The target is a response regulator receiver protein from Cytophagales: MDSNESLSIFIVDDDLFCQNLYEQFIRNLGYTNITLFSDGQECLNRLTDQPDVILLDYRMEPLDGLDVLRKIKRFNPDIYLVVISGQDDLQVAVDALKYGAFDYIIKGQNDFEKIESVLKKIQNVMALLQQRPRGRWQKLLTMLGAI

We start from this antibody Fv, with its heavy chain (HC) and light chain (LC) each numbered sequentially: VH: DVQLQESGPSLVKPSQTLSLTCSVTGDSITSYFVSWIRKFPGNRLEYMGYVIGELIYNYNPSLKSRISITRDTSKNQYYLDLNSVTTEDTATYYCANIYMNYWGQGTLVTVSA VL: DIVLTQSPATLSVTPGNSVSLSCRASQSIRNELHWYQQKSHESPRLLIKAASKLESGIPSRFSGSGSGTDFTLSINSVETEDFGMYFCQQTFTVNPTFGGGTKLEIK

A model of the two together, with the target as the first chain:
Amino acid sequence: MDSNESLSIFIVDDDLFCQNLYEQFIRNLGYTNITLFSDGQECLNRLTDQPDVILLDYRMEPLDGLDVLRKIKRFNPDIYLVVISGQDDLQVAVDALKYGAFDYIIKGQNDFEKIESVLKKIQNVMALLQQRPRGRWQKLLTMLGAI
Amino acid sequence: DVQLQESGPSLVKPSQTLSLTCSVTGDSITSYFVSWIRKFPGNRLEYMGYVIGELIYNYNPSLKSRISITRDTSKNQYYLDLNSVTTEDTATYYCANIYMNYWGQGTLVTVSA
Amino acid sequence: DIVLTQSPATLSVTPGNSVSLSCRASQSIRNELHWYQQKSHESPRLLIKAASKLESGIPSRFSGSGSGTDFTLSINSVETEDFGMYFCQQTFTVNPTFGGGTKLEIK
């Protein structure tokens, strides 16, 4: 079992076609620990499962993705949040990163390549932080600022 | 820019397998996925499915027993096989990007004795 | 499966007038409704995604509205190039489905 298979990933998207598509792609990359949510509140209720990564759709009802993002980061700032949006909107990207998203991905704009890349990047960050637990916060903040 | 081109026979006999190719240029199909859709006479559209990798697929339940979608990454092509066709499978067949915002030209396949 | 019912089946209009096309879903699909145009001998062309978002390169005379089960495509001041078939499509479920279409024709 390699680290790809142990990474715990939540996918939160109320568009079931898109949710299933991302799940199938991520499983094809070798990740097996995937949990799906079509409701932001259901995702929030399961944060005690301690996911490593959350792929979060920006626009969901009744809670929008930014509200869910902020609540996740208050619960556990170590969760790697990746915001996915159906819109190419600079202000949405800026807001997501400002409130602590690790990355921002636009549906249909090389999104599959970007999902693969961001999952690899998260695994690399996690490996570095395990070497120096006190430095974990410093390295994470530096990487978020560099992005 | 990505281009999609469907190809294959225009005439297929009943009970045979309909086999079509979607050729993709401008991107690698290792990270570019397509959907298959068909349009019947009378303007009815039907989503058919997609494949990701070799073993991960999503097929329209009404076609599940007859459909197979595959790919060859070295040729950068997707393939559609529809088994045991009848005249009711006469349609224009399209490949489109997975989100269906870009479509190929389509290819008309007639199923007739 | 989610059934999309388009009405009317045919809509005759004089160029310069405005029209509205209807799509009704058999259950709520929230805003996951898309509109396509298809002219004779052409492939479908995406006009509107997510009920109301105009696709790049589509004239601003096209607009979409609605959520849940009732959706409308509006064309302000129809031009001769707008005649053809219009389809709605849902992607709310894993098996996308299409409406039966509305033919827009010259009156």

All the structures and binding outcomes here are computed predictions, and none has been measured.

## Round 1: HC 50 and LC 93

HC Tyr50→Leu with LC Thr93→Trp is expected to weaken binding sharply. In the starting design, HC Tyr50 in CDR-H2 rests against target Phe17 and Leu21 and hydrogen-bonds to target Asn20, while LC Thr93 in CDR-L3 only grazes the surface.

The variant cannot be placed reliably on the target. Leucine gives up the ring and hydroxyl, and tryptophan adds bulk, so either could be responsible. The starting design remains our template, the best design so far.

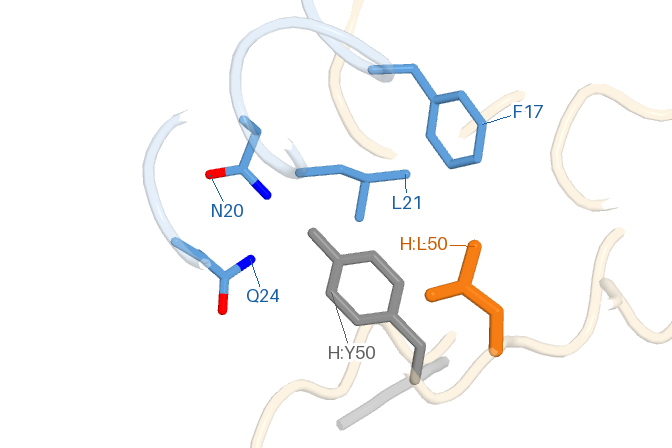
HC Tyr50→Leu, with the old side chain in gray, the new one in orange, and target Phe17, Asn20, Leu21 and Gln24 in blue. Throughout, dashed lines are the polar contacts of just the one model drawn; the text goes by what most predictions agree on, which may be fewer bonds.

## Round 2: HC 98 and LC 96

Under HC Ile98→Met and LC Pro96→Trp, the modelled interface becomes much weaker. HC Ile98 in CDR-H3 sits against target Leu21 and Phe112, and LC Pro96 in CDR-L3 meets target Phe17. With the replacements, no dependable binding arrangement emerges. Longer or larger side chains may not fit these hydrophobic spots, though we cannot separate the two effects.

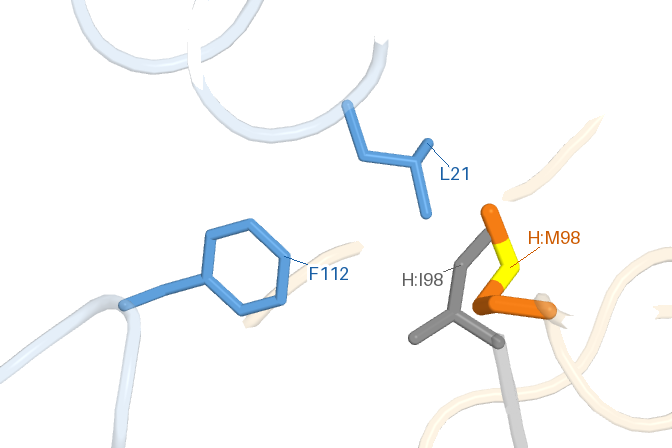
HC Ile98→Met beside target Leu21 and Phe112.

## Round 3: HC 100 and LC 92

Think of HC Met100→Val with LC Phe92→Asp as a major downgrade to predicted binding. HC Met100 in CDR-H3 just brushes target Phe17, and LC Phe92 in CDR-L3 shares a backbone hydrogen bond with target Leu16. The variant's contacts are too uncertain to read. Aspartate may be unwelcome near target Asp14, or the branched valine may disturb its own loop.

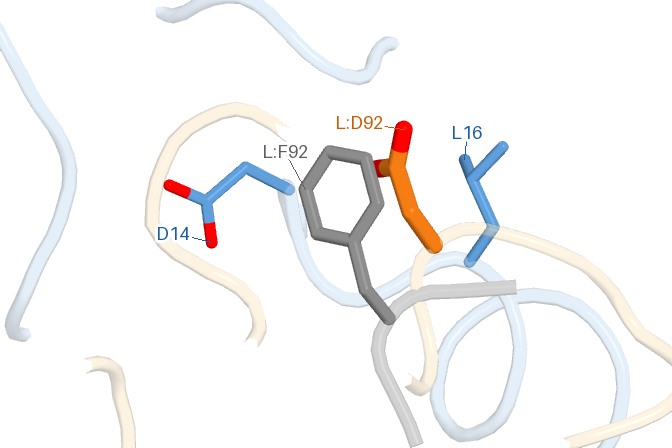
LC Phe92→Asp near target Asp14 and Leu16.

## Round 4: HC 98

The bottom line on HC Ile98→Ala is far poorer predicted binding. This time the edit stands alone, and it is enough to leave the binder without a convincing position on the target. Alanine's methyl group is probably too small to fill the space that isoleucine occupies against target Leu21 and Phe112.

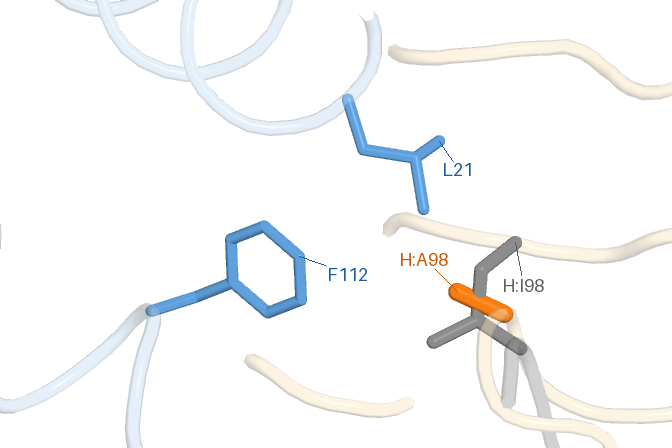
HC Ile98→Ala with target Leu21 and Phe112.

## Round 5: HC 99 and LC 96

Assuming the binder acquires HC Tyr99→Ser and LC Pro96→Arg, the complex is predicted to be much less stable. HC Tyr99 in CDR-H3 lies against target Leu21, Gly108 and Phe112 and hydrogen-bonds to target Tyr22 and Asp111.

We have no trustworthy structure for the new complex. Serine probably cannot span those partners, and arginine brings a charge to where proline meets target Phe17. Either could hurt, and the template is still the starting design.

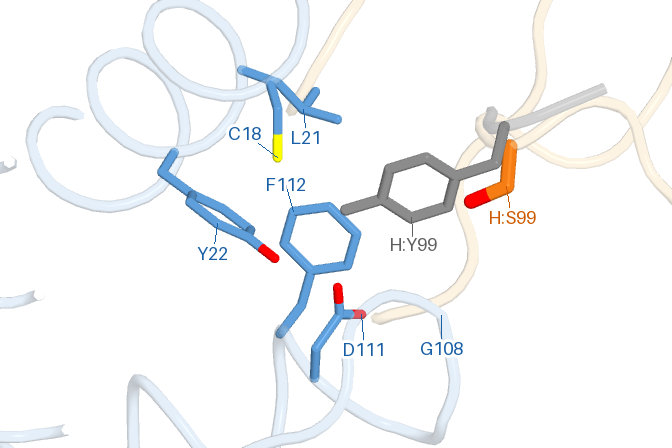
HC Tyr99→Ser, overlaid on the earlier design's pose, among target Leu21, Tyr22, Asp111 and Phe112.

## Round 6: LC 32

LC Glu32→Ser is expected to improve binding greatly. The glutamate, in CDR-L1, presses against target Asp15, putting like charges side by side. Serine is small and neutral and only skims target Asp14 and Asp15, so relief of repulsion is the likely explanation.

Elsewhere, framework residue HC Tyr47 now reaches target Phe17, and HC Tyr99 adds contact with target Cys18 and Lys107, although LC Arg30 loses its salt bridge to target Asp14. This variant becomes the template.

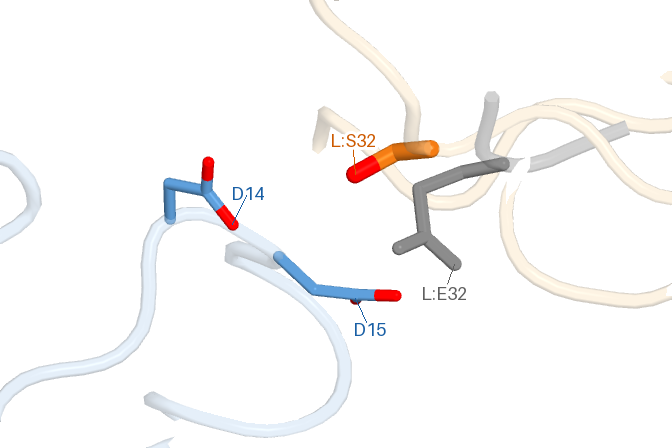
LC Glu32→Ser next to target Asp14 and Asp15.

## Round 7: LC 30

LC Arg30→Asn is predicted to be roughly neutral for affinity. In the template, this CDR-L1 arginine hydrogen-bonds to the backbone of target Ser38, whereas asparagine finds no lasting partner. That bond apparently adds little, perhaps because water can replace it. The template keeps its arginine.

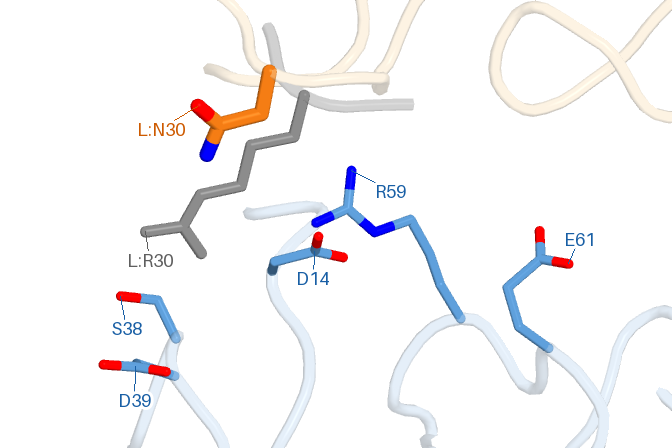
LC Arg30→Asn with target Asp14, Ser38, Asp39, Arg59 and Glu61.

## Round 8: HC 27 and HC 58

Under HC Asp27→Pro and HC Asn58→Tyr, the computed interface becomes weaker. HC Asp27 in CDR-H1 lies near the like charge of target Glu113, and HC Asn58 in CDR-H2 grazes target Phe17. Neither replacement holds a contact. HC Tyr50 gains a hydrogen bond to target Gln24, but HC Phe33 comes away from target Phe25.

Perhaps a shift in the loops outweighs any relief from removing the charge. We take neither edit forward.

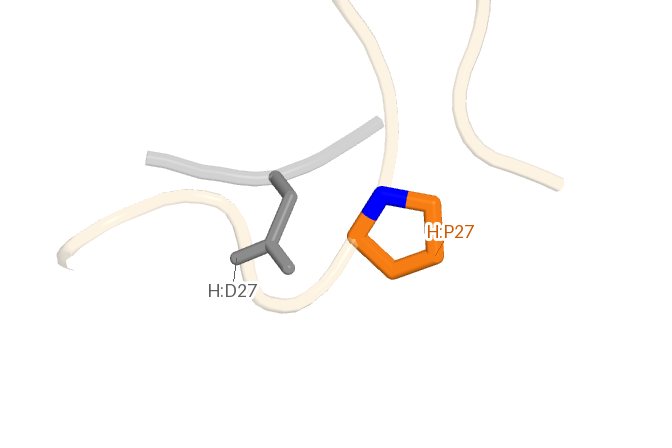
HC Asp27→Pro, with the old binder overlaid on the new pose and no target residue near enough to draw.

## Round 9: HC 99

Think of HC Tyr99→Asn as a downgrade to modelled binding. Tyrosine fits among target Cys18, Leu21, Lys107, Gly108 and Phe112 while hydrogen-bonding to target Tyr22 and Asp111. Asparagine makes only glancing contact and loses those bonds, which suggests that polarity without the ring's size and reach is insufficient. The salt bridge from LC Arg30 to target Asp14 returns, but does not make up the difference.

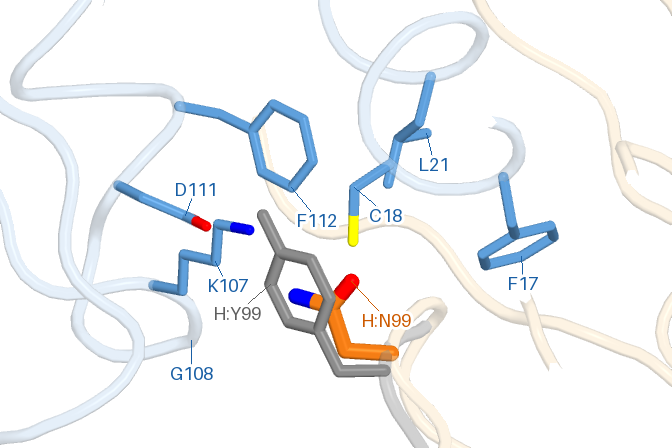
HC Tyr99→Asn among target Cys18, Leu21, Lys107, Gly108, Asp111 and Phe112.

## Round 10: LC 91

For LC Thr91→Val, the bottom line is poorer predicted binding. This CDR-L3 threonine hydrogen-bonds to target Asp15, leans on target Phe17, and pairs its backbone with that of target Leu16 and Phe17. Valine has nearly the same shape, with a methyl in place of the hydroxyl.

It keeps its hold on target Phe17 but loses the other bonds, and neighbouring LC Phe92 loses its backbone bond to target Leu16. New hydrogen bonds from CDR-L1 do not compensate, so the hydroxyl probably helps seat the loop.

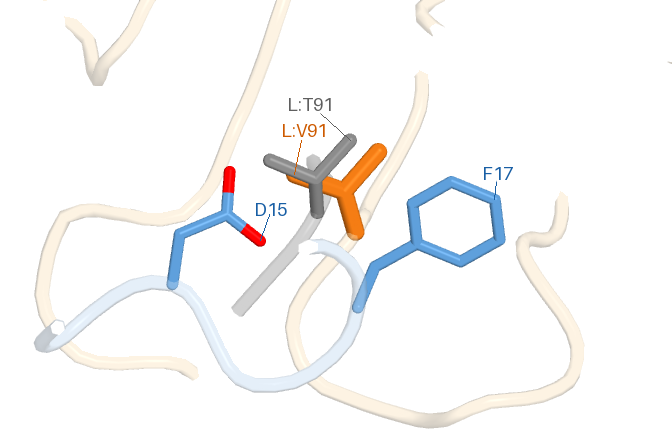
LC Thr91→Val beside target Asp15 and Phe17.

## Round 11: LC 92

If the binder acquires LC Phe92→Gly, the complex is expected to be more stable. Phenylalanine's hydrogen bond to target Leu16 runs through the backbone, and its ring has no steady target partner. Glycine gives up that bond, but HC Ile98 now meets target Phe17 and LC Ser32 settles against target Asp15. Less bulk or more backbone freedom may let the surrounding loops fit closer. Glycine joins the template.

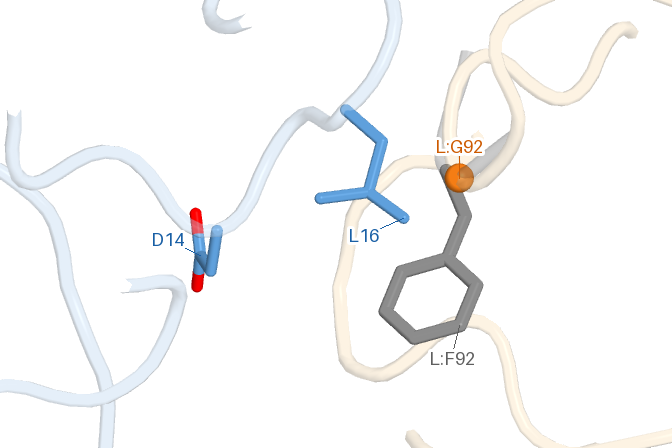
LC Phe92→Gly near target Asp14 and Leu16.

## Round 12: HC 58 and HC 99

HC Asn58→Asp with HC Tyr99→Asn is computed to be an affinity-reducing change. At HC 58, a faint contact with target Phe17 gives way to faint ones with target Asn20 and Gln24. At HC 99, the ring's packing and hydrogen bonds vanish again, and HC Tyr50 also loses its bond to target Asn20. Given round 9, the missing tyrosine is the likelier cause, and aspartate does not rescue it.

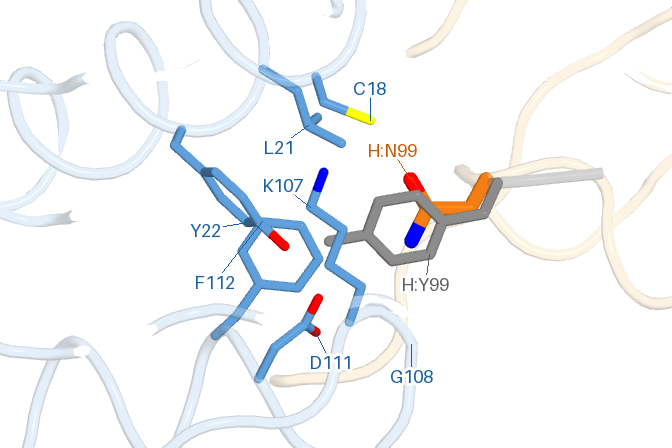
HC Tyr99→Asn with target Cys18, Leu21, Tyr22, Asp111 and Phe112.

## Round 13: HC 57 and LC 93

HC Tyr57→Gly with LC Thr93→Ser is expected to improve binding. The tyrosine, in CDR-H2, has no consistent target contact, whereas glycine hydrogen-bonds through its backbone to target Gln24. Serine at LC 93, like threonine, merely brushes target Leu16 and Phe17. Meanwhile, HC Ile52 loses contact with target Leu21, and HC Ile98 with target Phe17.

The new bond is a plausible source of the gain, but neither edit is tested alone. Both enter the template.

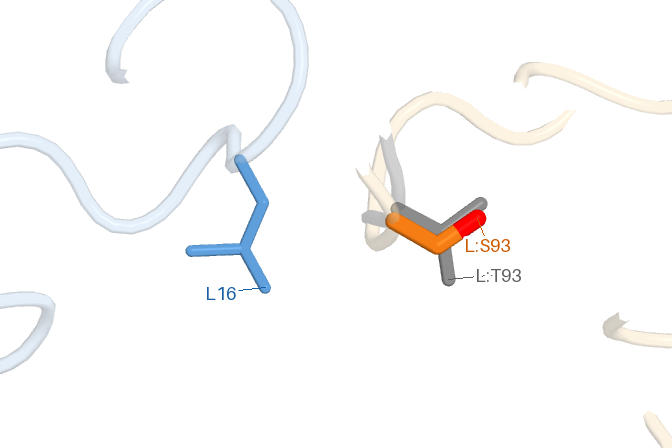
LC Thr93→Ser next to target Leu16.

## Round 14: LC 53

Under LC Lys53→Thr, the predicted interface stays about as strong as before. Both side chains at this CDR-L2 position scarcely reach target Gln87, so the charge seems to matter little. HC Ile52 and HC Ile98 regain the contacts they just lost, without a clear benefit. Lysine stays.

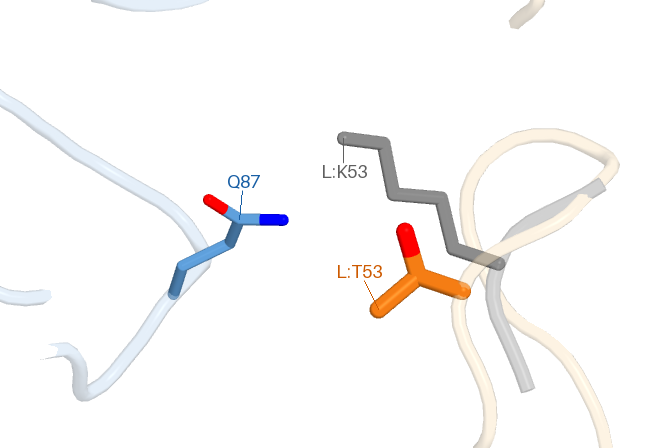
LC Lys53→Thr near target Gln87.

## Round 15: Valine at HC 98

Think of HC Ile98→Val as an essentially neutral edit for predicted binding. Valine is one carbon smaller but still branched and hydrophobic, and it still sits against target Leu21 and Phe112. It seems to retain the bulk that alanine lacks. The template is unchanged.

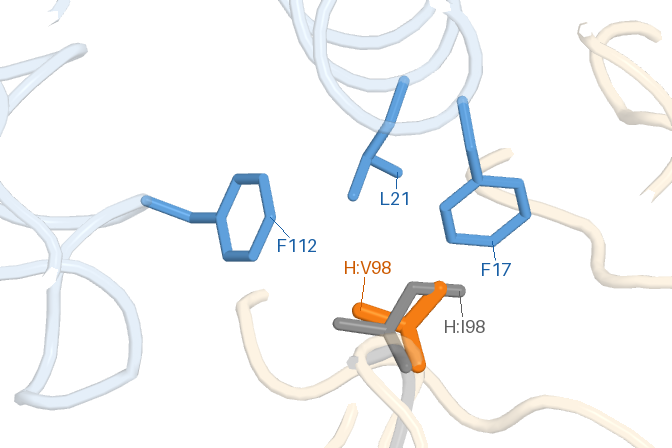
HC Ile98→Val with target Phe17, Leu21 and Phe112.

## Round 16: Phenylalanine at HC 98

The bottom line on HC Ile98→Phe is much poorer modelled binding. The ring keeps contact with target Leu21, but trades target Phe112 for target Phe17 and Cys18. Farther away, HC Ser31 loses its hydrogen bond and packing with target Glu113, and HC Ile56 leaves target Asn28. The ring may be too large, nudging the heavy chain out of place, and isoleucine stays.

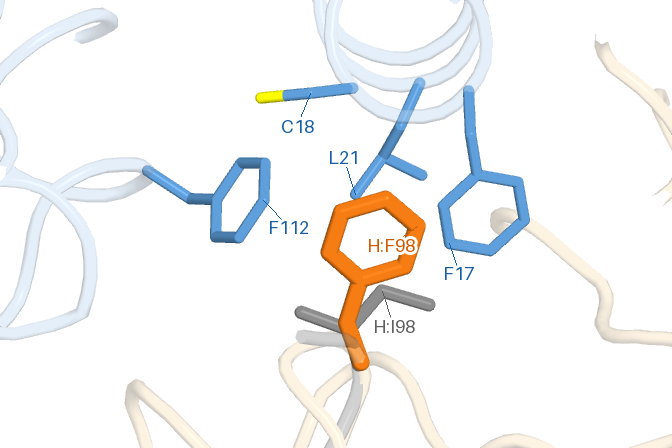
HC Ile98→Phe among target Phe17, Cys18, Leu21 and Phe112.

## What this target wants

The best design is the template from round 13, carrying LC Glu32→Ser, LC Phe92→Gly, LC Thr93→Ser and HC Tyr57→Gly. It is predicted to bind far better than the start, with a confidently modelled interface.

Here is its sequence: VH: DVQLQESGPSLVKPSQTLSLTCSVTGDSITSYFVSWIRKFPGNRLEYMGYVIGELIGNYNPSLKSRISITRDTSKNQYYLDLNSVTTEDTATYYCANIYMNYWGQGTLVTVSA VL: DIVLTQSPATLSVTPGNSVSLSCRASQSIRNSLHWYQQKSHESPRLLIKAASKLESGIPSRFSGSGSGTDFTLSINSVETEDFGMYFCQQTGSVNPTFGGGTKLEIK

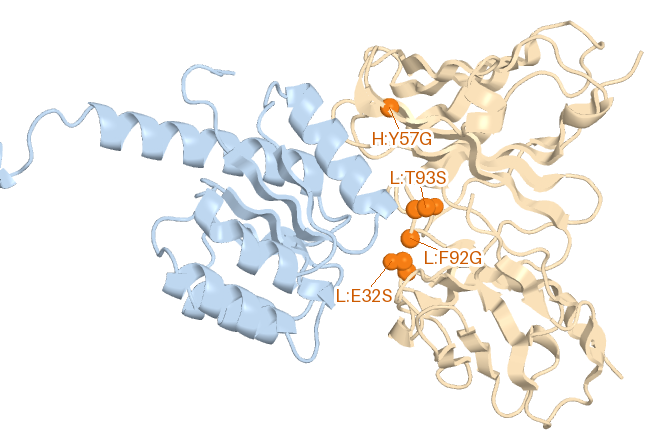
The final complex, with the target in pale blue, the binder in pale orange, and side chains that differ from the start as orange spheres.

The predictions favor a close hydrophobic fit over target Phe17, Leu21, Phe25 and Phe112. That means a medium, branched side chain at HC 98, isoleucine or valine, and tyrosine at HC 99 for both packing and hydrogen bonds. HC Phe33, HC Tyr50, HC Ile52 and LC Pro96 also cover this patch, though no round isolates their contributions.

Beside acidic target Asp14 and Asp15, the predictions favor a small, neutral serine at LC 32, threonine's hydroxyl at LC 91, and glycine at LC 92. Glycine at HC 57 and serine at LC 93 are supported as a pair, while LC 30 and LC 53 each tolerate losing their charge.

For predicted binding, avoid negative charge facing target Asp15, a tiny or aromatic side chain at HC 98, a short polar one at HC 99, and loss of the hydroxyl at LC 91.